A tyrosine in a loop just ahead of a short helix sits at the center of this site on a methyltransferase from Actinomycetes. The binder is a nanobody. All structures and binding outcomes here are predictions, with no measurement behind them.

Target sequence: MSNTRQTTSNSHVAPEHHLTGHRWVAMGPAGALGSVHSVEGGFTFKLLTDDGYRGVYPTLDVAQSALYAALLPGSEWPEFREH

Starting nanobody: EVQLVESGGGLVKPGGSLRLSCAASGFTFGDYLMAWFRQAPGKEREFVSAIQRSGRSNYADSVKGRFTISRDNAKNSLYLQMNSLRAEDTAVYYCAALDVDLRGFDVDNSIVWGQGTLVTVSS

Backbone model:
């Protein structure tokens, strides 16, 4: 039995700003690189250069790891600052 | 299709060691962020450790210094070496593969889970 909830309603999808709580800004040597946000169902992230959030991950730790994995190779681990 | 199969769980005394393995198939293993999670009876699934495509790793505070995550990209395998085991480490351990290149908030396929392997630490 399959649930295909994503099929036809993209024109009516609200922005992902239905946030449930905290955010963490990922700081690199030259400034902000992106952010992690709590959402219903877990945590999402967005790079500064992205036009939207990526994924929903079950814990903050793995969402931070996912953000880091999406940075350019050789990037230093960001300092995550809660706001 | 992407599949993850954990092995190496079992019964061990406190202070003992176990090595968990996760065999991956159906994808290019070296492209993925890999992680271990665990779920103890009556508790929510919790993060244990993650390892980047490059090999850089991080750990939950509760396991740091006792557990070591590693990967062998040539063998499409993920490992968790667990030393100095305690009763509170008793849980089902899950291998996870995370796709970090997906775009858009509506994509729910950010993580693929294995079936889990049971670790019981009991005196």
């Amino acid at each position: 039995m399959s649930n295909t909830r994503q099929t036809t309603s993209n024109s009516h999808v609200a922005p992902e700003h239905h946030l449930t709580g905290h955010r963490w800004v990922a700081m690199g040597p030259a400034g902000a690189l992106g952010s992690v946000h709590s959402v219903e169902g877990g945590f999402t992230f967005k790079l500064l250069t992205d036009d939207g959030y990526r994924g929903v991950y079950p814990t903050l730790d793995v969402a931070q790891s996912a953000l880091y994995a999406a940075l350019l190779p050789g990037s230093e681990w960001p300092e995550f600052r809660e706001h | 299709e992407v599949q993850l199969v954990e092995s190496g769980g079992g019964l061990v005394k406190p202070g003992g060691s176990l090595r968990l393995s996760c065999a991956a198939s159906g994808f290019t293993f070296g492209d993925y962020l890999m992680a271990w999670f665990r779920q103890a009876p009556g508790k929510e699934r919790e993060f244990v450790s993650a390892i980047q495509r490059s090999g850089r790793s991080n750990y939950a505070d509760s396991v740091k210094g006792r557990f070591t995550i590693s990967r062998d990209n040539a063998k499409n395998s993920l490992y968790l070496q667990m030393n100095s085991l305690r009763a509170e480490d008793t849980a089902v351990y899950y291998c996870a593969a995370l796709d970090v290149d997906l775009r858009g908030f509506d994509v729910d396929n950010s993580i693929v889970w294995g079936q889990g392997t049971l670790v019981t630490v009991s005196s």

Numbering is sequential along each chain and follows no antibody scheme. The central tyrosine is target Tyr57, and the nanobody's CDR3 runs along its loop, from Tyr53 to Pro58. CDR1 and CDR2 meet the target helix around Ser65 and Ala69, while framework side chains cover target Pro58 and Val62. Each mutant is compared with the parent sequence, the best nanobody up to that point.

We begin in CDR3 with V100L/F105Y. Val100 touches target Ala66 and Ala69 and makes a backbone hydrogen bond to Arg54, while Phe105 lies against target Val39, Thr44, Tyr53 and Val56. The pair is computed to be unfavorable. Leu100 keeps only the Ala69 contact, and Tyr105 merely grazes the target loop, suggesting that one or both larger side chains fit poorly.

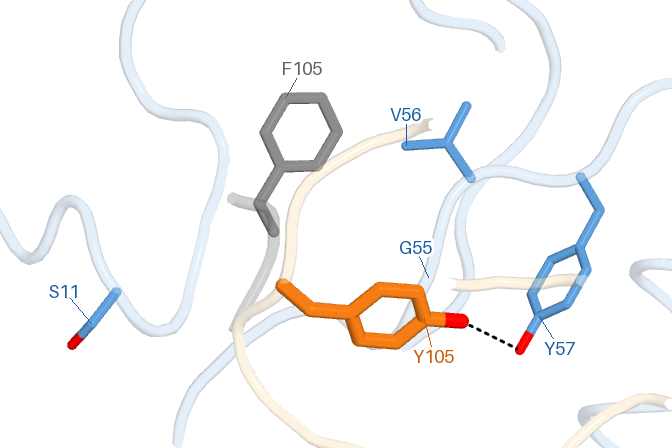
F105Y near target Ser11, Gly55, Val56 and Tyr57, with the parent laid onto the new pose, the old side chain gray, the new one orange and the target blue. Throughout, dashed lines are the polar contacts of just the one model drawn; the text follows the consensus of the predictions, so the two can differ.

V100I/F105G changes the same residues, the valine on the target helix and the phenylalanine on the patch around target Tyr53. It is predicted to diminish binding greatly. No reliable pose emerges, so contacts cannot explain the result, although glycine removes an entire aromatic side chain and may loosen CDR3.

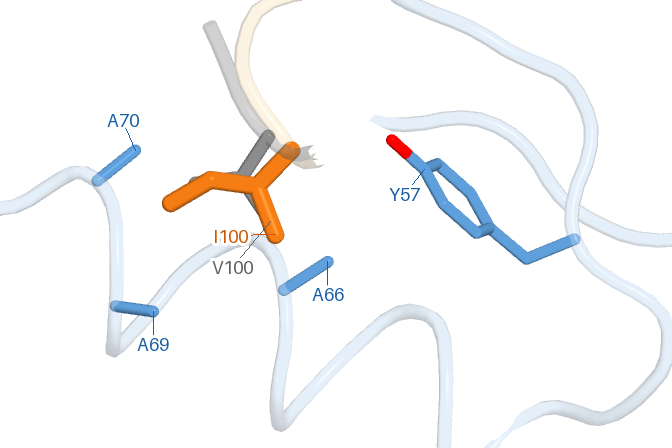
V100I with target Tyr57, Ala66, Ala69 and Ala70.

Next consider Q52L/R103D. In CDR2, Gln52 hydrogen-bonds to the backbone of target Ser65 and touches Tyr68 and Ala69; in CDR3, Arg103 only brushes target Asp50, Tyr53 and Arg54. This mutant is computed to be strongly unfavorable. Leu52 keeps the packing but cannot form the hydrogen bond, Asp103 just reaches Tyr53, and binder Leu102 gains contact with target Gly55. The lost bond, or repulsion from target Asp50, may be responsible.

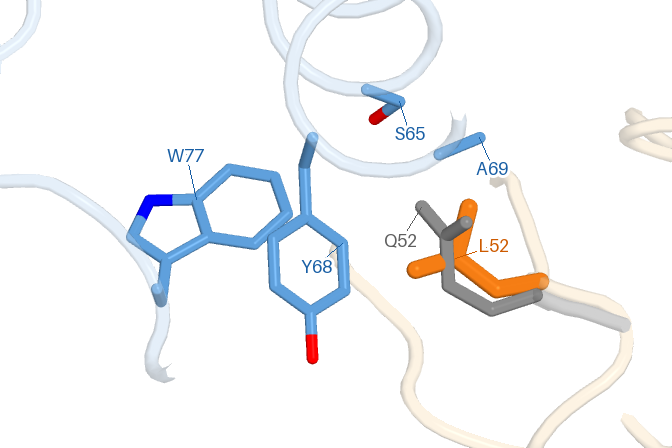
Q52L with target Ser65, Tyr68, Ala69 and Trp77.

L98F/R103P replaces CDR3's Leu98, which rests on target Tyr57 and Val62, along with the lightly engaged Arg103. Together they are predicted to diminish binding sharply. The nanobody cannot be placed with confidence, so crowding by the ring or backbone strain from proline remains conjecture.

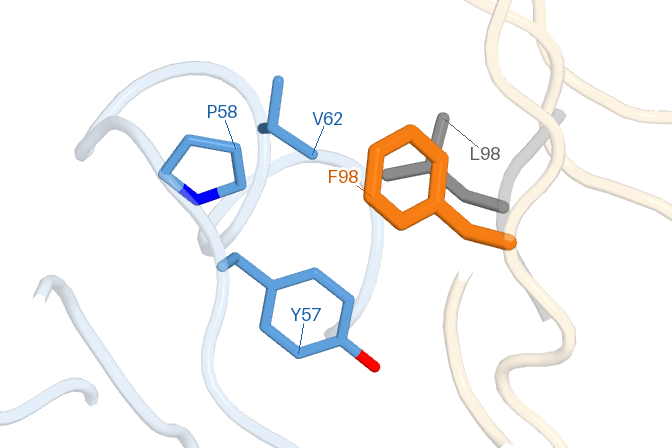
L98F with target Tyr57, Pro58 and Val62.

In S57A/L102Y, the CDR2 serine has no persistent target contact, and the CDR3 leucine only skims target Arg54. The mutations are predicted to boost binding, and both enter the parent sequence. Ala57 still has no stable partner, while Tyr102 and binder Ser110 now pack against target Gly55. Glycine leaves its backbone accessible, which plausibly suits a flat ring, though the alanine may contribute indirectly.

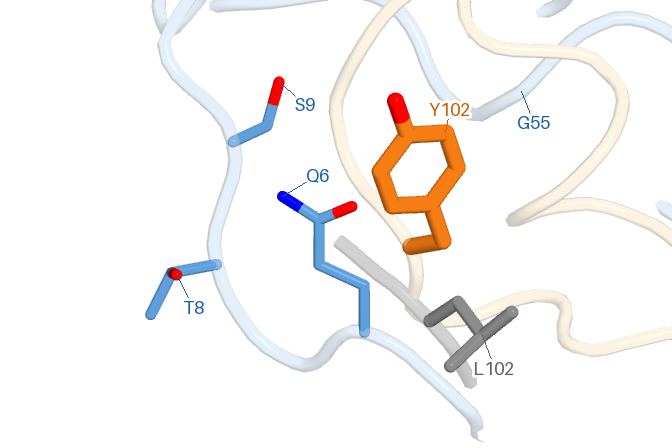
L102Y with target Gln6, Thr8, Ser9 and Gly55.

Q52N/S110N shortens the glutamine bonded to target Ser65 and replaces CDR3's Ser110, which lies along target Gly55 to Tyr57 and hydrogen-bonds to the Val56 backbone. The result is computed to be strongly unfavorable. Asn52 touches only target Ala69, and Asn110 retains only the Val56 bond. The shorter amide at 52 probably cannot reach its former partner.

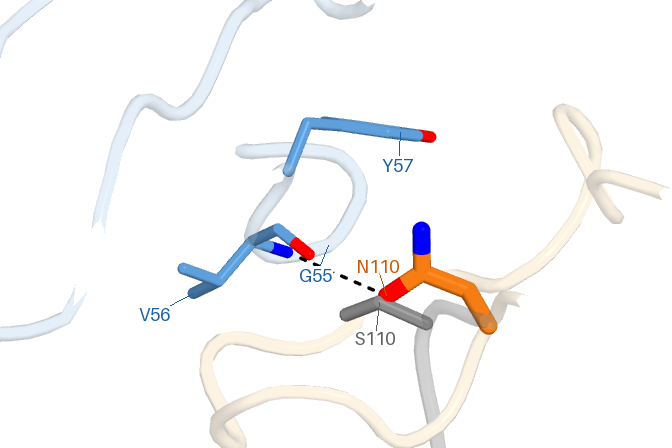
S110N with target Gly55, Val56 and Tyr57.

L98F/R103P now returns on the updated parent sequence. Leu98 still touches target Tyr57 and Val62, but Arg103 here forms a salt bridge with target Asp50 while lying against the like-charged Arg54. The pair is predicted to diminish binding. Phe98 adds contact with target Pro58, Pro103 disengages, and the pose shifts, costing binder Gly104 its backbone bond to target Tyr53. The extra packing seems to come at the expense of CDR3's alignment.

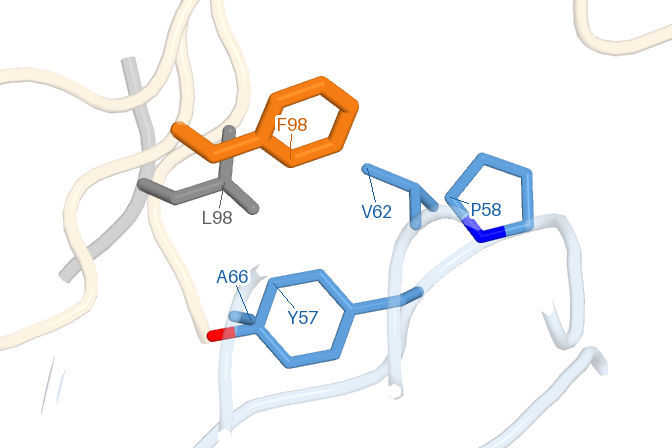
L98F with target Tyr57, Pro58, Val62 and Ala66.

L98Q/G104Y alters that same leucine on target Tyr57 and Val62, plus Gly104, whose backbone pairs with those of target Tyr53 and Gly55. This combination is computed to be highly unfavorable. There is no dependable pose to inspect. A polar amide may suit the nonpolar patch poorly, or CDR3 may need glycine's small size and flexibility.

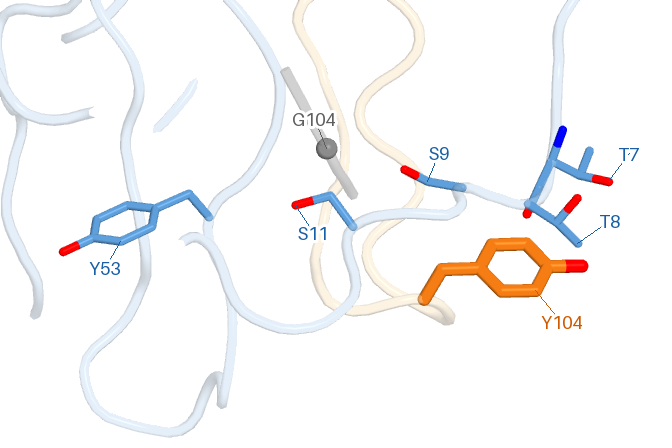
G104Y laid onto the parent's pose, with target Thr7, Thr8, Ser9, Ser11 and Tyr53.

V107P/S110N changes two CDR3 residues at target Val56: Val107 packs against it, and Ser110 bonds to its backbone while touching its neighbors. The mutant is computed to be favorable and becomes the parent sequence. Pro107 keeps the Val56 contact, and Asn110 keeps the bond and touches target Gly55. No new contact explains the gain, but proline may stiffen the loop in a useful shape. Notice that S110N has now fared differently with different partners.

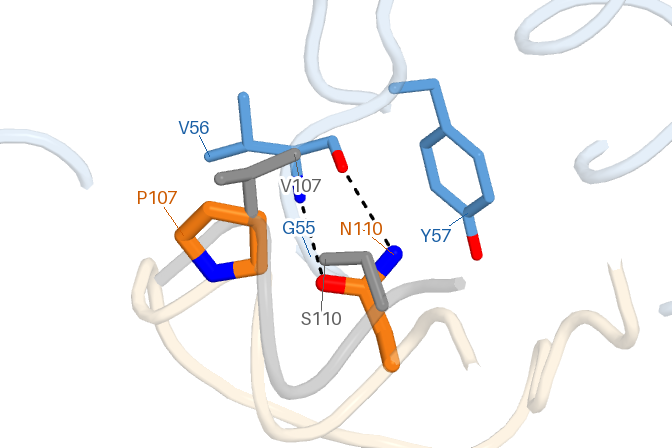
S110N and V107P with target Gly55, Val56 and Tyr57.

Q52N/I111M replaces Gln52, on target Ser65, Tyr68 and Ala69, and CDR3's Ile111, on target Pro58. These mutations are predicted to diminish binding. Met111 preserves its contact, but Asn52 again loses Ser65 and Tyr68, and binder Phe105 loses a contact with target Val13. Insufficient reach at 52 is again a likely contributor.

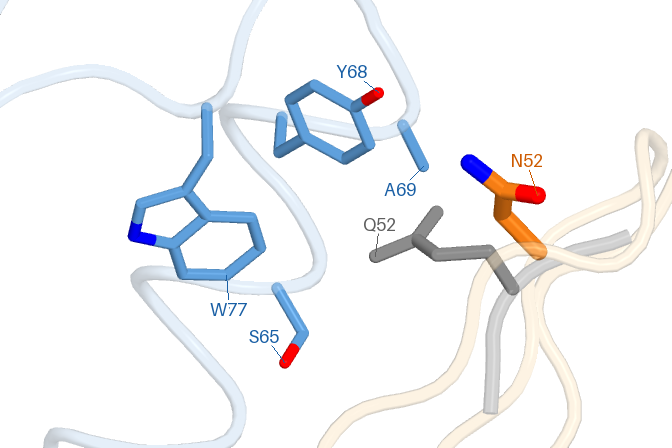
Q52N with target Ser65, Tyr68, Ala69 and Trp77.

With A35D/R56V we turn to CDR1's Ala35, which scarcely meets target Val62, and CDR2's Arg56, which lies against target Tyr68 and Trp77. The pair is computed to be very unfavorable. Asp35 hydrogen-bonds to target Ser65, but Val56 of the binder loses both aromatic partners. The pose shifts, moving binder Leu33 off target Ser65 and Ala66. Lost aromatic packing and the cost of burying a charge could each outweigh the new bond.

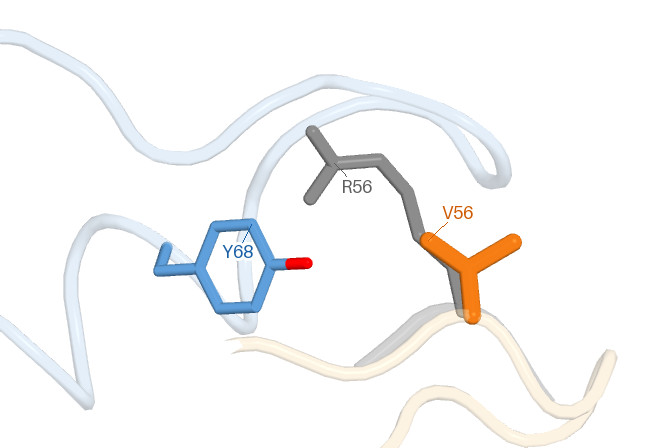
R56V beside target Tyr68, with the parent laid onto the new pose.

Q52V/N110Y exchanges two residues that hydrogen-bond to the target backbone, at Ser65 and Val56 respectively. It is predicted to diminish binding. Tyr110 keeps its bond and adds contact with target Tyr57, whereas Val52 retains only packing, and binder Leu33 loses target Ala69. A looser hold on the helix is the likely cost.

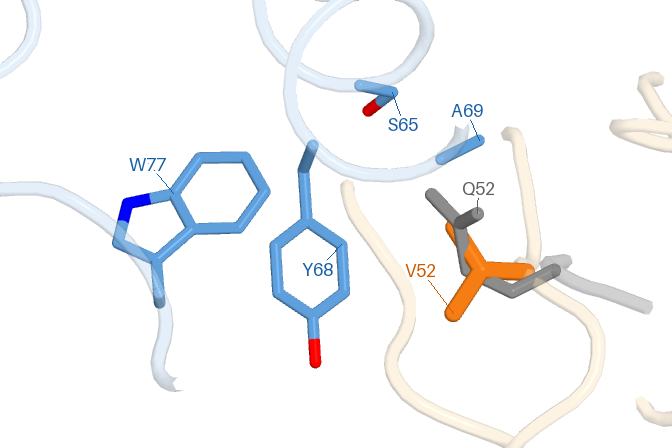
Q52V with target Ser65, Tyr68, Ala69 and Trp77.

Q52M/I111M puts methionine in place of both the glutamine on the target helix and the isoleucine on target Pro58. This is computed to be strongly unfavorable. Met52 touches target Ser65, Tyr68, Ala69 and Trp77 without the hydrogen bond, and Met111 stays on Pro58. Binder Leu98 and Phe105 lose target Val62 and Val13, respectively. Broader packing apparently cannot replace the bond, although Met111 may share the blame.

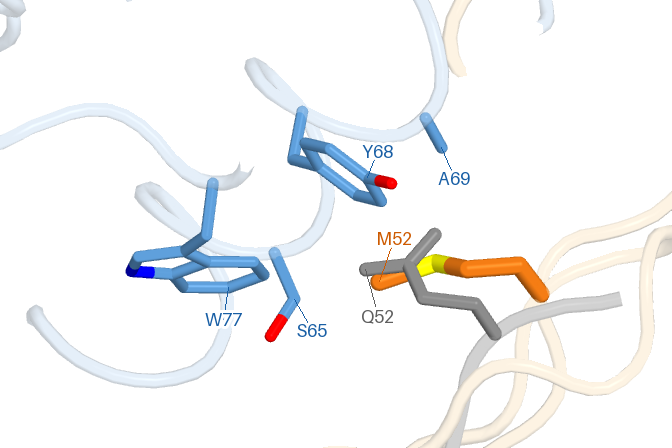
Q52M with target Ser65, Tyr68, Ala69 and Trp77.

In R103I/I111Q, the outgoing arginine bridges to target Asp50 and touches His12 and the positive Arg54, while the isoleucine contacts target Pro58. The mutations are predicted to boost binding and are carried forward. Ile103 packs against target Gly52 and Arg54, and Gln111 keeps Pro58 while bonding to the target Val56 backbone. Binder Asp99 and Tyr102 gain backbone bonds to target Tyr57 and Gly55, though some packing elsewhere is lost. Relief of charge repulsion and better hydrogen bonding may both help.

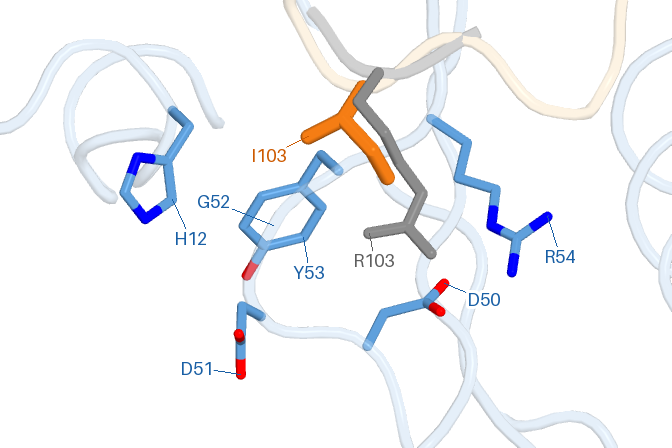
R103I with target His12, Asp50, Asp51, Gly52, Tyr53 and Arg54.

R56S/F105Y revisits Arg56, on target Tyr68 and Trp77, and Phe105, now among target His18, Val39, Thr44, Tyr53 and Val56. The mutant is computed to be unfavorable. Ser56 makes no lasting contact, while Tyr105 loses Val39 but bonds to the backbone of target Pro15. That bond seems insufficient to repay the lost packing.

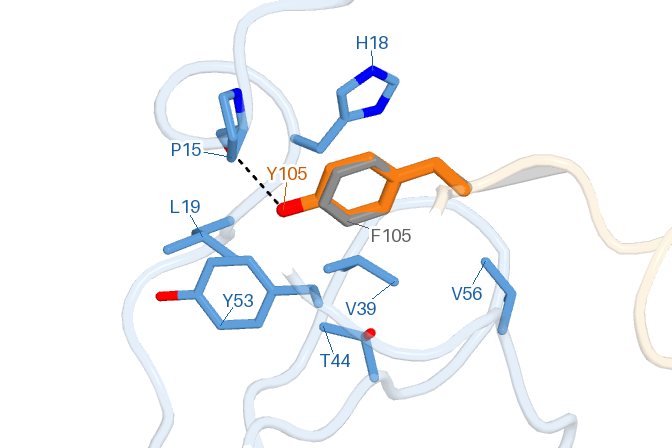
F105Y with target Pro15, His18, Leu19, Val39, Thr44, Tyr53 and Val56.

L98A/F105T puts smaller residues in place of Leu98, on target Tyr57, and Phe105, in the patch just described. It is predicted to diminish binding greatly. Ala98 still touches Tyr57, but Thr105 reaches only target Val56, and the backbone bonds from binder Asp99 and Tyr102 disappear. The larger side chains may help hold CDR3 in register.

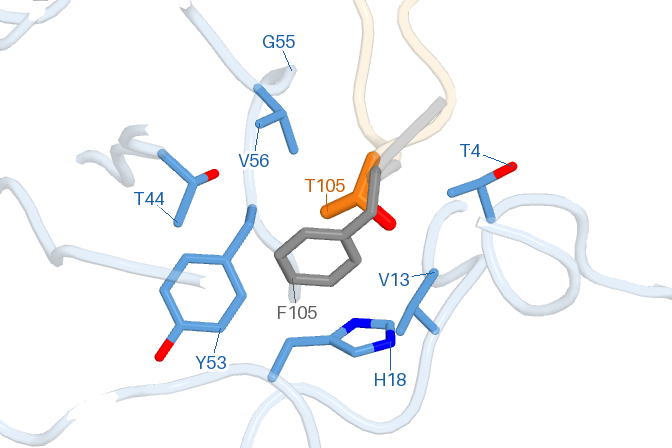
F105T with target Thr4, Val13, His18, Thr44, Tyr53, Gly55 and Val56.

The best design overall carries S57A/L102Y/R103I/V107P/S110N/I111Q and is predicted to bind far better than the starting nanobody, with a confidently modelled interface.

Final sequence: EVQLVESGGGLVKPGGSLRLSCAASGFTFGDYLMAWFRQAPGKEREFVSAIQRSGRANYADSVKGRFTISRDNAKNSLYLQMNSLRAEDTAVYYCAALDVDYIGFDPDNNQVWGQGTLVTVSS

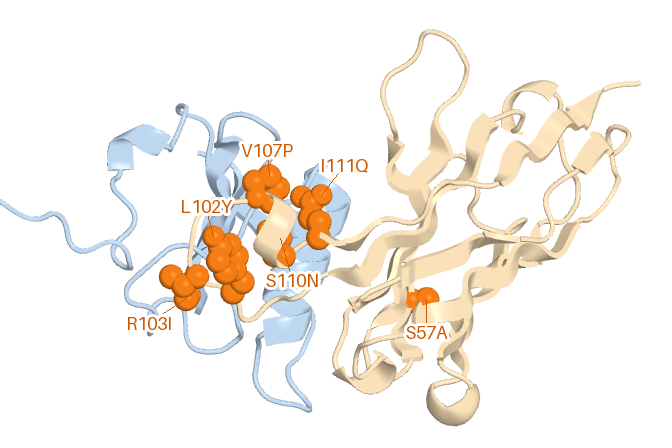
The whole final complex, with the target pale blue, the binder pale orange and side chains that differ from the start as orange spheres.

For this target, the predictions favor a CDR3 that hydrogen-bonds along the loop from target Tyr53 to Tyr57, through the backbones of binder Asp99, Val100, Tyr102 and Gly104 and the amides of Asn110 and Gln111. Around those bonds they favor leucine at binder position 98, valine at 100, an aromatic ring at 102, a nonpolar side chain at 103, proline at 107, and phenylalanine at 105 for the patch around target Val39 and Tyr53.

On the helix side, they favor glutamine at binder position 52, long and polar enough to bond to the target Ser65 backbone, and arginine at 56 against target Tyr68 and Trp77. Binder Phe37, Phe47 and Trp113 cover the target from Pro58 to Val62, though they remain untested. The predictions discourage shorter or nonpolar residues at 52, small ones at 56 or 105, bulk at 104, and aspartate at 35 or 103. Because every mutation comes paired with another, each of these single-position preferences is an inference.